User: A loop tyrosine on the target, an SH3 domain-containing protein from Streptomyces, sits among several aromatic side chains of this nanobody. How do binder mutations affect that interface?

Target: MGAGIATAPTASAASLPKSCIPAYGVPNKATEAVNLRSGPGTKYKSLGILSKGTRFTPSCMTKGASWLYGKVGNGPNKGKNGWVYGAYMKQAV

Starting nanobody: EVQLVESGGGLVQTGDSLRLSCAASGSGVSSMVMAWFRQAPGKQRELVARVSSSGSTEYADFAKVRFTISRDTAKQTVYLQMSSLRPEDTAVYYCAVGRRFFYYWGQGTQVTVSS

Folding the sequences together gives this model.
Amino acid sequence: MGAGIATAPTASAASLPKSCIPAYGVPNKATEAVNLRSGPGTKYKSLGILSKGTRFTPSCMTKGASWLYGKVGNGPNKGKNGWVYGAYMKQAV
Amino acid sequence: EVQLVESGGGLVQTGDSLRLSCAASGSGVSSMVMAWFRQAPGKQRELVARVSSSGSTEYADFAKVRFTISRDTAKQTVYLQMSSLRPEDTAVYYCAVGRRFFYYWGQGTQVTVSS
């Protein structure tokens, strides 16, 4: 069974990057130092570095959640929007 | 994977209380955040309240006073106690769980509050 009931619902896409899949984000935190980037990939400019433990609330993602787009919740980059590598993010406790 | 079953919705009068339940089954639920969302006709789905695996809670402003979220870890069940219900609380209420995103959703339970 299971299949088909695990889909993420649509979040509002009005203010999100094009081709970003909307989803309802849980507050996350960085598990390692991670670049906040202008786009979904290592080729995109770094807007700053989020240290381990930095809070980040995602609002959309690339297919497979490889890259998450959202807003930084604390630290020197607080309030910035951008992309982070999804593997370095987990739910905040 | 995770399955969610909501219950407890119904038709009630202004001022009544209701308790919604959401039973979760599947591996890993104990480490996930659980939440209630609601969606009224013509409106966007909105967070009502969430509770983390450690018991930490957050409420939407409209819910802070009248609603209480709680979690029974042994039963993997999340509850929403709603009191002093008003017609504007009329909505489909959805249970959701996840880690980085709320990936798993119930089918929803209707709450209708008549004047």
């Amino acid at each position: 069974m299971g299949a088909g009931i695990a889909t993420a619902p649509t979040a509002s896409a009005a203010s999100l990057p094009k081709s970003c899949i909307p989803a309802y984000g849980v507050p996350n935190k960085a598990t390692e130092a991670v670049n906040l980037r202008s786009g979904p990939g290592t080729k995109y400019k770094s807007l700053g570095i989020l240290s381990k433990g930095t809070r980040f609330t995602p609002s959309c993602m690339t297919k497979g959640a490889s890259w998450l787009y959202g807003k930084v919740g604390n630290g020197p980059n607080k309030g910035k929007n951008g992309w982070v590598y999804g593997a370095y993010m987990k739910q905040a406790v | 994977e995770v399955q969610l079953v909501e219950s407890g919705g119904g038709l009630v009068q202004t001022g009544d209380s209701l308790r919604l339940s959401c039973a979760a089954s599947g591996s890993g639920v104990s480490s996930m955040v659980m939440a209630w969302f609601r969606q009224a006709p013509g409106k966007q789905r909105e967070l009502v309240a969430r509770v983390s695996s450690s018991g930490s809670t957050e409420y939407a402003d409209f819910a802070k006073v009248r609603f209480t979220i709680s979690r029974d870890t042994a039963k993997q069940t999340v509850y929403l106690q709603m009191s002093s219900l008003r017609p504007e609380d009329t909505a489909v209420y959805y249970c959701a769980v996840g880690r980085r995103f709320f990936y798993y959703w119930g089918q929803g339970t209707q709450v209708t509050v008549s004047s």

Advisor: Every structure and binding outcome here is computed, with nothing measured. Numbering runs sequentially along each chain, without an antibody scheme. That tyrosine is target Tyr24, touched by the binder's framework residues Phe37, Arg45 and Trp105 and by Phe101 and Phe102 in CDR3. Each variant is compared with the parent sequence, meaning the best design so far.

User: Does p.Ser54Met/p.Tyr103Asn weaken or strengthen the grip?

Advisor: It greatly weakens the predicted grip, leaving no reliable pose. In the parent sequence, CDR2 Ser54 grazes target Val93 and CDR3 Tyr103 rests on target Met61. Losing the ring may matter, but the paired mutations cannot be separated.

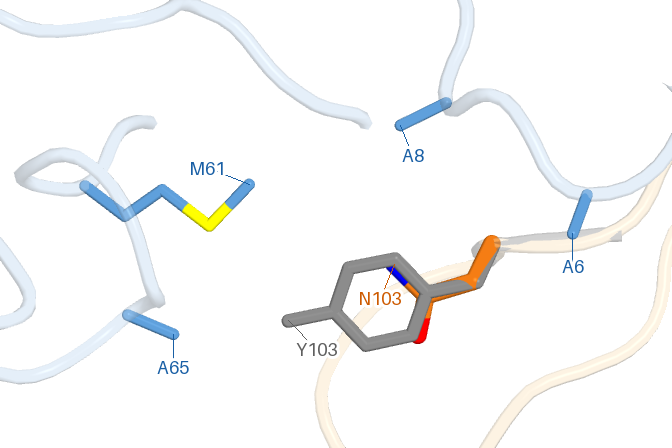
Close-up of p.Tyr103Asn overlaid on the parent's pose near target Met61, with the old side chain gray, the new one orange and target residues blue. Dashes in these pictures mark polar contacts in a single prediction; the text counts only contacts that most of the models share.

User: Does p.Arg100Phe/p.Tyr104Val make it bind better?

Advisor: No, predicted binding stays about the same. CDR3 Arg100 hydrogen-bonds to target Val26, Asn28 and Gly86. In a shifted pose, phenylalanine keeps only the Asn28 bond and packs against target Ala65, Leu68, Gly86 and Met89. This packing, plus new bonds from binder Arg50 to target Gln91 and Ala92, may compensate. Position 104 contributes little contact either way. The parent stays.

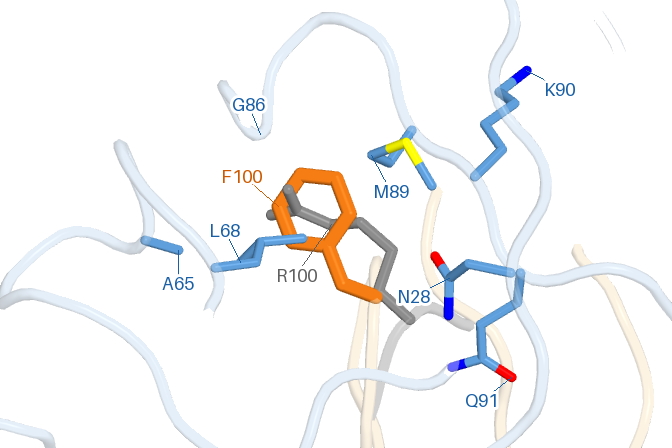
Close-up of p.Arg100Phe with target Asn28, Leu68, Gly86 and Met89.

User: What is the impact of p.Val33Asp/p.Tyr103Trp?

Advisor: Predicted binding strength falls sharply, and the pose becomes uncertain. CDR1 Val33 lies against target Val26, a greasy contact that probably suits a carboxylate poorly. The larger ring at 103 could also disturb packing on target Met61.

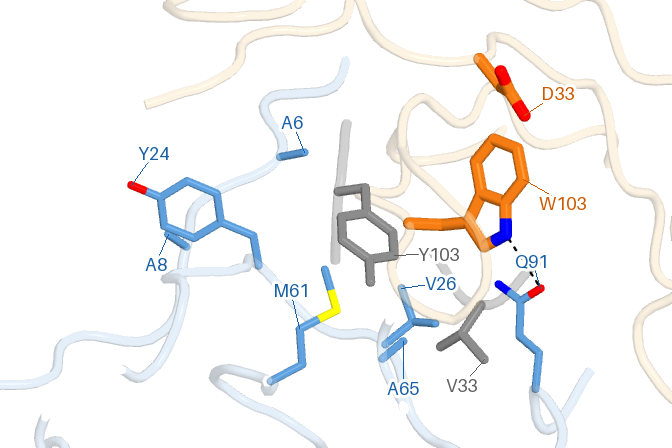
Close-up of p.Val33Asp/p.Tyr103Trp with target Val26 and Met61.

User: Characterise the effect of p.Arg50Asn/p.Phe101Trp.

Advisor: Strongly unfavourable in the prediction, with no settled pose. CDR2 Arg50 leans on target Pro27, while Phe101 nestles among target Ala23, Tyr24, Gly25, Pro58, Cys60, Met61 and Leu68. Tryptophan may be too large for that mostly hydrophobic pocket, though asparagine could share the blame.

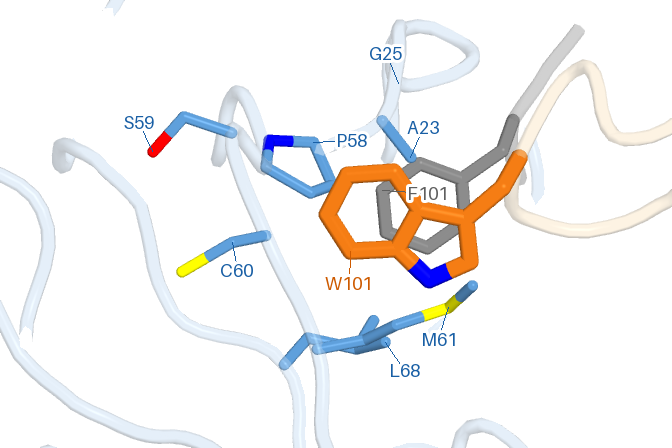
Close-up of p.Phe101Trp with target Ala23, Pro58, Met61 and Leu68.

User: Rank p.Val33Ile/p.Phe102Trp against the parent sequence.

Advisor: The parent is predicted to bind far more strongly, and the variant has no dependable placement. Binder Phe102 pairs its backbone with target Tyr24 and covers Tyr24, Gly25 and Val26. Binder Val33 also touches Val26, so enlarging both may crowd that spot.

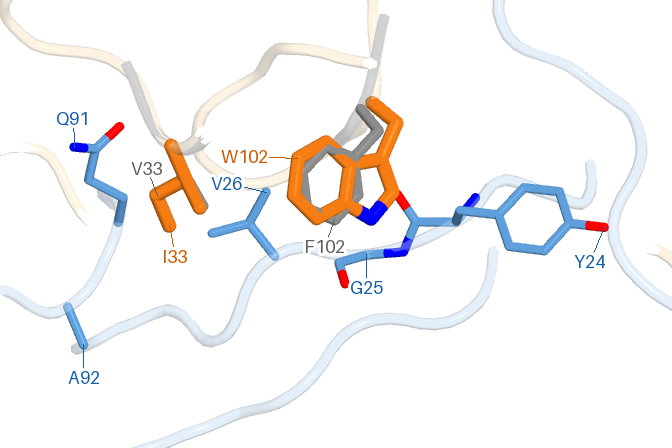
Close-up of p.Val33Ile/p.Phe102Trp overlaid on the parent's pose beside target Tyr24, Gly25 and Val26.

User: With p.Ser31Asn/p.Arg99Phe, does the binder hold on any differently?

Advisor: Yes, it loses much of its modelled hold and finds no clear pose. CDR1 Ser31 makes a backbone hydrogen bond to target Gln91, and CDR3 Arg99 only brushes target Val26, Asn28 and Gln91. These light contacts do not explain so large a drop.

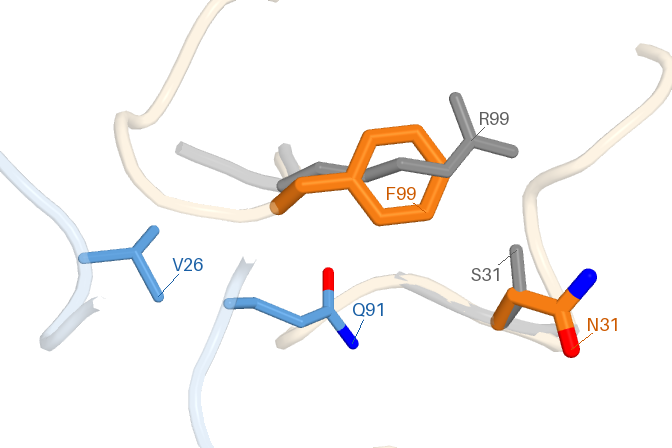
Close-up of p.Ser31Asn/p.Arg99Phe overlaid on the parent's pose near target Val26 and Gln91.

User: Is the grip weaker or stronger with p.Arg99Thr/p.Tyr103Phe?

Advisor: Neither, the predicted grip is essentially unchanged. Binder Thr99 skims the target much as arginine does, while Phe103 leaves target Met61 and just reaches Gly4. Neither the arginine nor the Met61 contact seems essential here. The parent is kept.

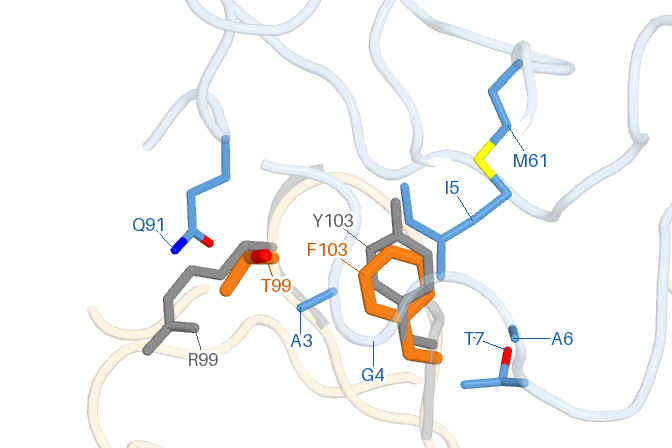
Close-up of p.Arg99Thr/p.Tyr103Phe with target Gly4, Met61 and Gln91.

User: Does p.Arg99Phe/p.Phe101Trp improve binding?

Advisor: No, it is predicted to bind much worse, without a trustworthy pose. Rings grow at both the lightly touching position 99 and the pocket beside target Pro58 and Leu68. Each mutation also appears in an earlier poor variant, so both remain suspects.

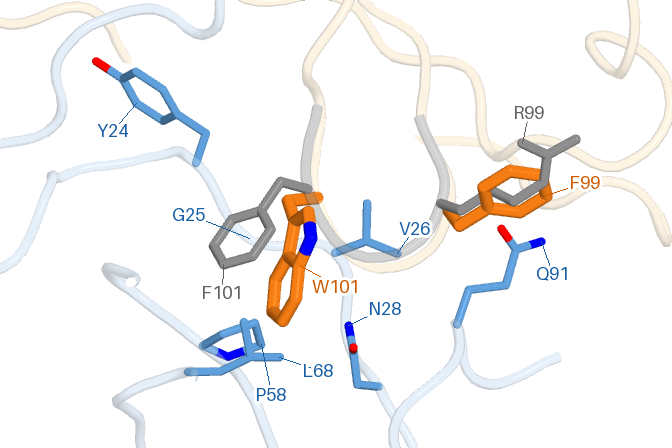
Close-up of p.Arg99Phe/p.Phe101Trp overlaid on the parent's pose with target Val26, Pro58 and Leu68.

User: Identify the impact of p.Arg100Ser/p.Phe102Arg.

Advisor: Computed binding strength decreases steeply, and no pose is convincing. Serine lacks the reach of binder Arg100 across target Met89 and Lys90. Arginine at 102 puts a flexible, charged chain where a flat ring covers target Tyr24 to Val26. Either could unseat CDR3.

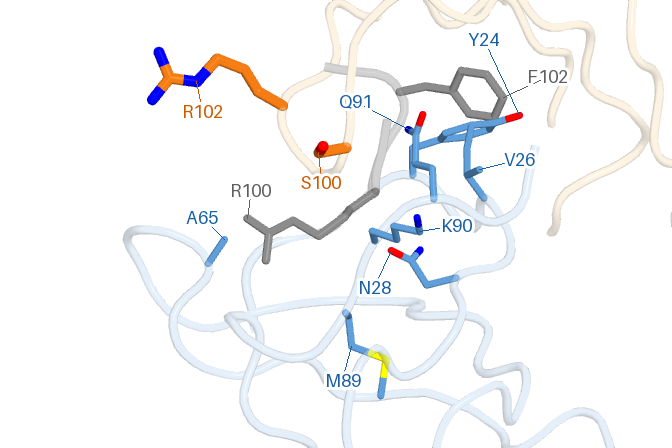
Close-up of p.Arg100Ser/p.Phe102Arg with target Tyr24, Val26, Met89 and Lys90.

User: How would you characterise p.Phe101Trp/p.Phe102Leu?

Advisor: Very unfavourable: predicted binding suffers and the placement is unresolved. Both binder rings on the target's Tyr24 loop change, one growing and the other becoming aliphatic. Hydrophobicity is preserved, which suggests that shape matters too.

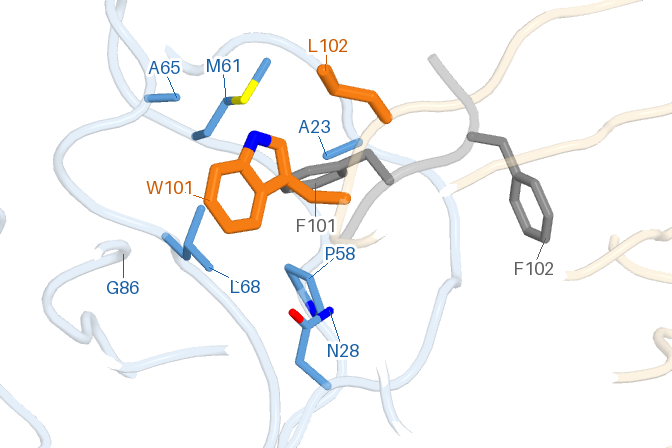
Close-up of p.Phe101Trp/p.Phe102Leu with target Ala23, Pro58, Met61 and Leu68.

User: Which binds more strongly, p.Arg99Ser/p.Tyr103Glu or the parent?

Advisor: The variant appears stronger in the prediction and becomes the parent sequence. Binder Ser99 gains a backbone-to-backbone hydrogen bond with target Gln91, while Glu103 gives up Met61 and has no lasting contact. The pose shifts: binder Leu47 takes over from Arg45 and Trp105 on target Tyr24, Val33 reaches target Val93, and Arg50 bonds to Gln91. A smaller residue at 99 may allow this seating, but neither mutation is isolated.

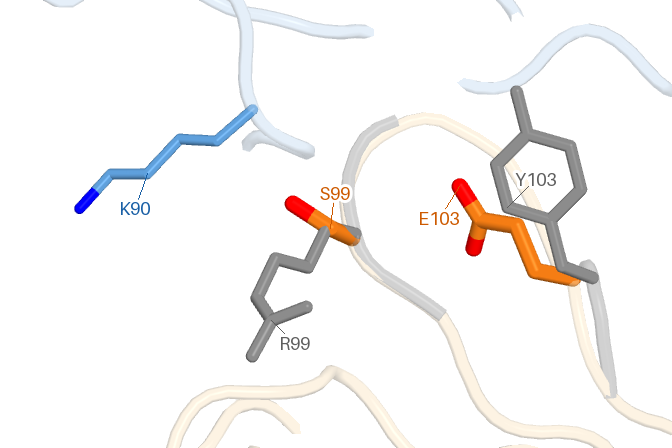
Close-up of p.Arg99Ser/p.Tyr103Glu near target Lys90, with the old binder overlaid on the new pose.

User: Does p.Ser52Arg/p.Ser56Arg change its hold?

Advisor: Yes, the predicted hold is far poorer, with no stable placement. Both CDR2 serines sit against Val93, the target's last residue. Two long, positive side chains may crowd this small hydrophobic contact and repel each other.

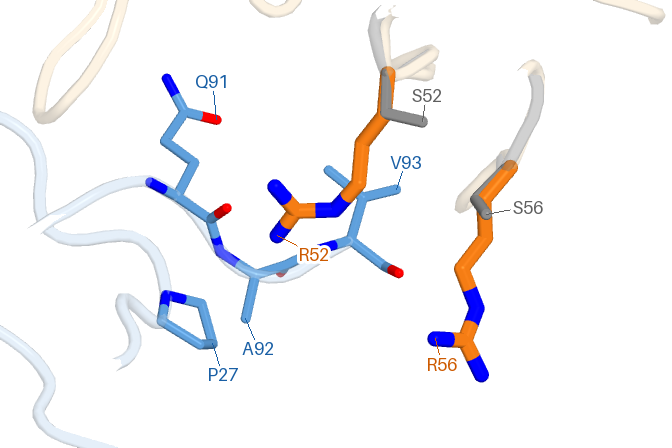
Close-up of p.Ser52Arg/p.Ser56Arg overlaid on the parent's pose near target Ala92 and Val93.

User: Does p.Ser31Val/p.Arg50Leu loosen or tighten the grip?

Advisor: It tightens the predicted grip, and both mutations carry forward. Binder Val31 regains a backbone bond to target Gln91. Leu50 trades arginine's bonds to target Gln91 and Ala92, and its packing on Val26 and Val93, for Pro27, a natural nonpolar partner.

The pose moves again. Binder Glu58 forms a salt bridge with target Arg55, and binder Val33 and Arg45 return to target Val26 and Tyr24. The binder's Leu47 and Ser56 packing and Ser99 bond are lost. The gain may come from this whole rearrangement.

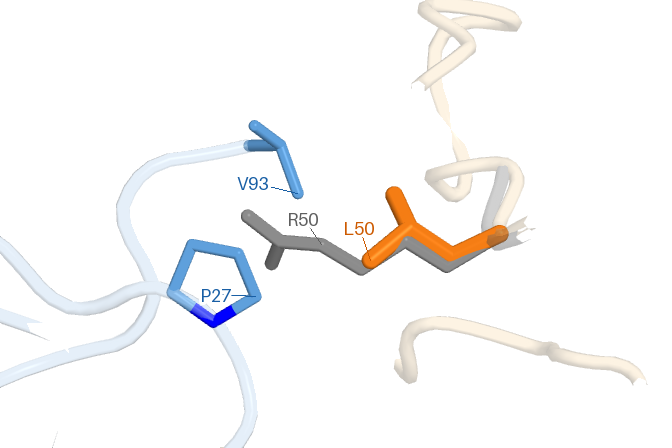
Close-up of p.Arg50Leu near target Pro27 and Val93, with the old binder overlaid on the new pose.

User: Is binding any better with p.Ser52Gln/p.Arg100Pro?

Advisor: No, it is predicted to be far worse, and the pose is indeterminate. Binder Arg100 uses its backbone to bond with target Val26 and Asn28. Proline has no amide hydrogen and restricts the backbone, probably disrupting that arrangement. Glutamine at 52 also adds bulk beside target Val93.

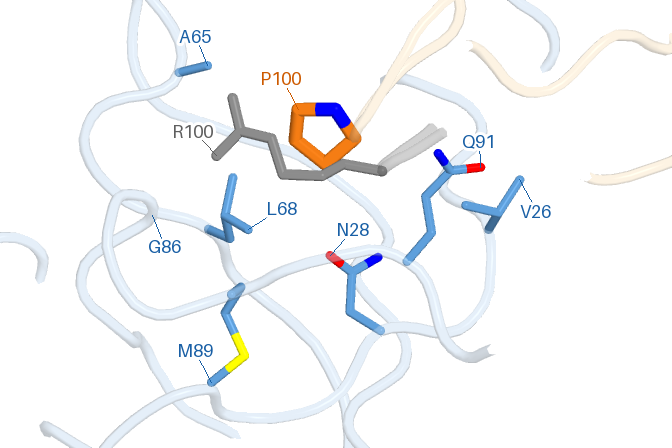
Close-up of p.Arg100Pro with target Val26, Asn28, Gly86 and Met89.

User: What does p.Phe101Trp/p.Phe102Val do to binding strength?

Advisor: It decreases greatly in the model, leaving no credible pose. Valine at 102 offers much less surface to target Tyr24, Gly25 and Val26. Tryptophan at 101 again accompanies a steep drop, consistent with a tight pocket, although it never appears alone.

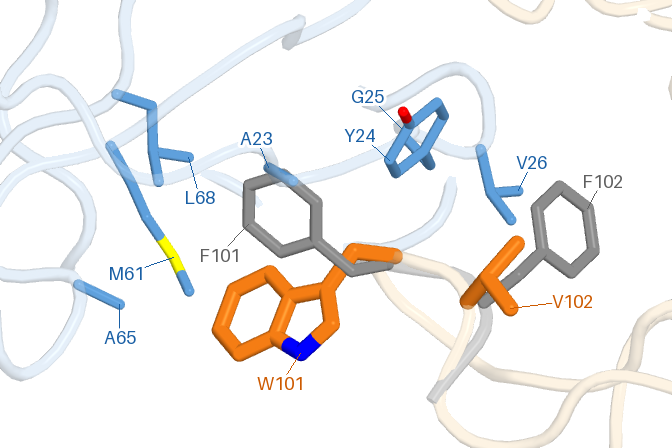
Close-up of p.Phe101Trp/p.Phe102Val with target Tyr24, Val26, Met61 and Leu68.

User: Characterise p.Phe101Gln/p.Phe102Trp.

Advisor: Highly unfavourable for predicted binding, with no well-defined pose. Glutamine brings a polar amide to the pocket lined by target Pro58, Met61 and Leu68, while tryptophan enlarges the ring over target Tyr24 to Val26. Both plausibly spoil the fit.

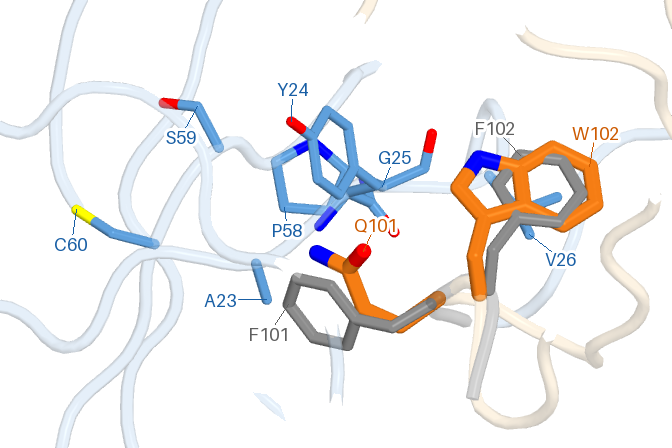
Close-up of p.Phe101Gln/p.Phe102Trp overlaid on the parent's pose with target Tyr24, Val26 and Pro58.

User: How does p.Glu103Phe/p.Tyr104Asp rank against the parent?

Advisor: The variant is predicted to be stronger and becomes the new parent. With a shift in pose, binder Phe103 packs on target Met61, whose sulfur-containing side chain suits an aromatic partner. Position 104 has no persistent contact before or after. The new packing may help, but Phe103 misses Met61 in the earlier variant with Thr99, so context matters and Asp104 could contribute indirectly.

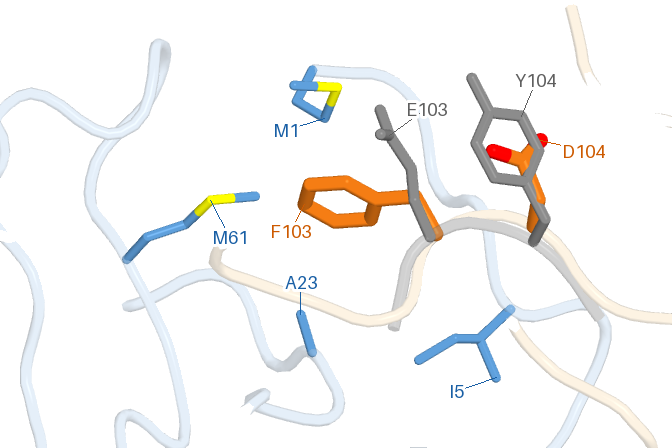
Close-up of p.Glu103Phe/p.Tyr104Asp with target Ala23 and Met61.

User: Swap in p.Leu50Tyr/p.Ser99Asp: does it hold on differently?

Advisor: Yes, its predicted hold drops a long way, so the parent stays. Binder Tyr50 keeps target Pro27 and adds Val93, Asp99 merely grazes target Val26 and Gln91, and Phe103 loses target Met61. Added bulk or charge may be responsible, but the contacts do not fully explain the size of the loss.

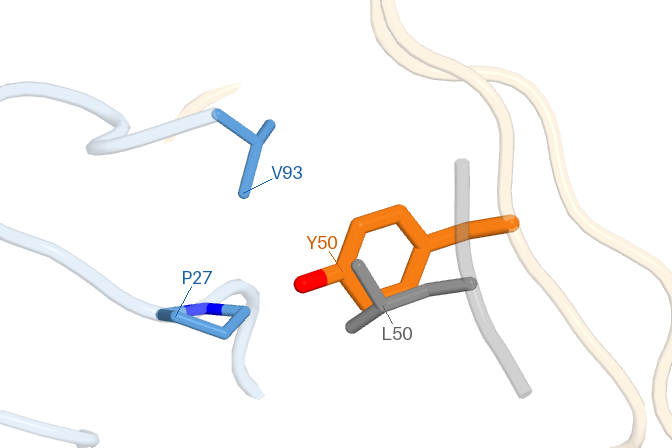
Close-up of p.Leu50Tyr with target Pro27 and Val93.

User: Does p.Ser56Phe/p.Phe103Gln weaken or strengthen the grip?

Advisor: It weakens the predicted grip. Binder Phe56 turns a glancing touch on target Val93 into packing, and Arg100 picks up target Lys90. However, Gln103 leaves target Met61, and the salt bridge from binder Glu58 to target Arg55 disappears. Those losses seem to outweigh the gains, and the parent is retained.

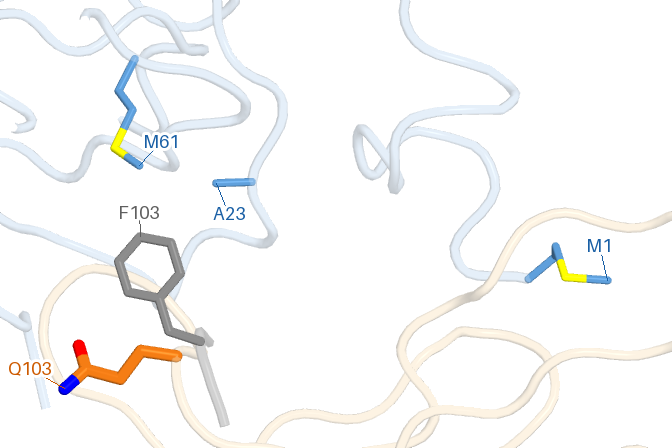
Close-up of p.Phe103Gln with target Ala23 and Met61.

User: Which design is best overall, and what does this target want?

Advisor: Relative to the start, the best carries p.Ser31Val/p.Arg50Leu/p.Arg99Ser/p.Tyr103Phe/p.Tyr104Asp. It is predicted to bind far better, with a confidently modelled interface.

Final nanobody: EVQLVESGGGLVQTGDSLRLSCAASGSGVSVMVMAWFRQAPGKQRELVALVSSSGSTEYADFAKVRFTISRDTAKQTVYLQMSSLRPEDTAVYYCAVGSRFFFDWGQGTQVTVSS

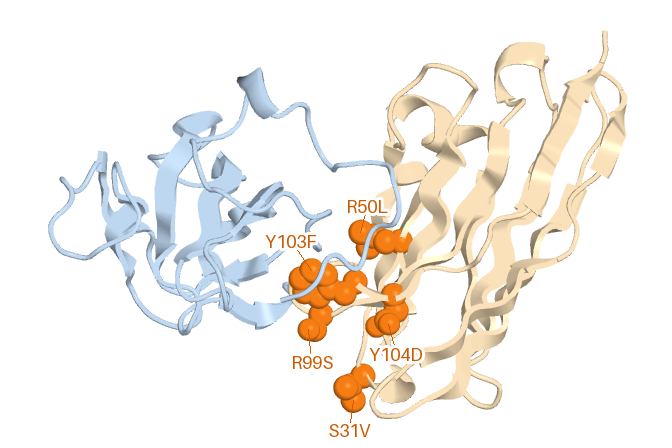
The whole final complex, with the target pale blue, the binder pale orange and side chains that differ from the start as orange spheres.

The predictions favor keeping the CDR3 core: Phe101 in the pocket formed by target Pro58, Met61 and Leu68, and Phe102 along target Tyr24 to Val26. Every variant altering either ring fares far worse, though always with a second mutation. Position 100 appears to need backbone hydrogen bonding and a sizeable side chain, arginine or phenylalanine, reaching target Met89.

Around that core, they favor binder Phe37, Arg45 and Trp105 on target Tyr24, compact nonpolar Val33 and Leu50 on target Val26 and Pro27, and Glu58 opposite target Arg55. Binder Val31 supplies a backbone bond to target Gln91, and small, neutral residues suit 52 and 99. Phe103 on target Met61 looks useful in the final setting but is not essential in every pose.

With the caveat that all mutations come in pairs, the predictions argue against tryptophan at 101 or 102, proline or serine at 100, aspartate at 33, phenylalanine or aspartate at 99, and bulky CDR2 side chains beside target Val93.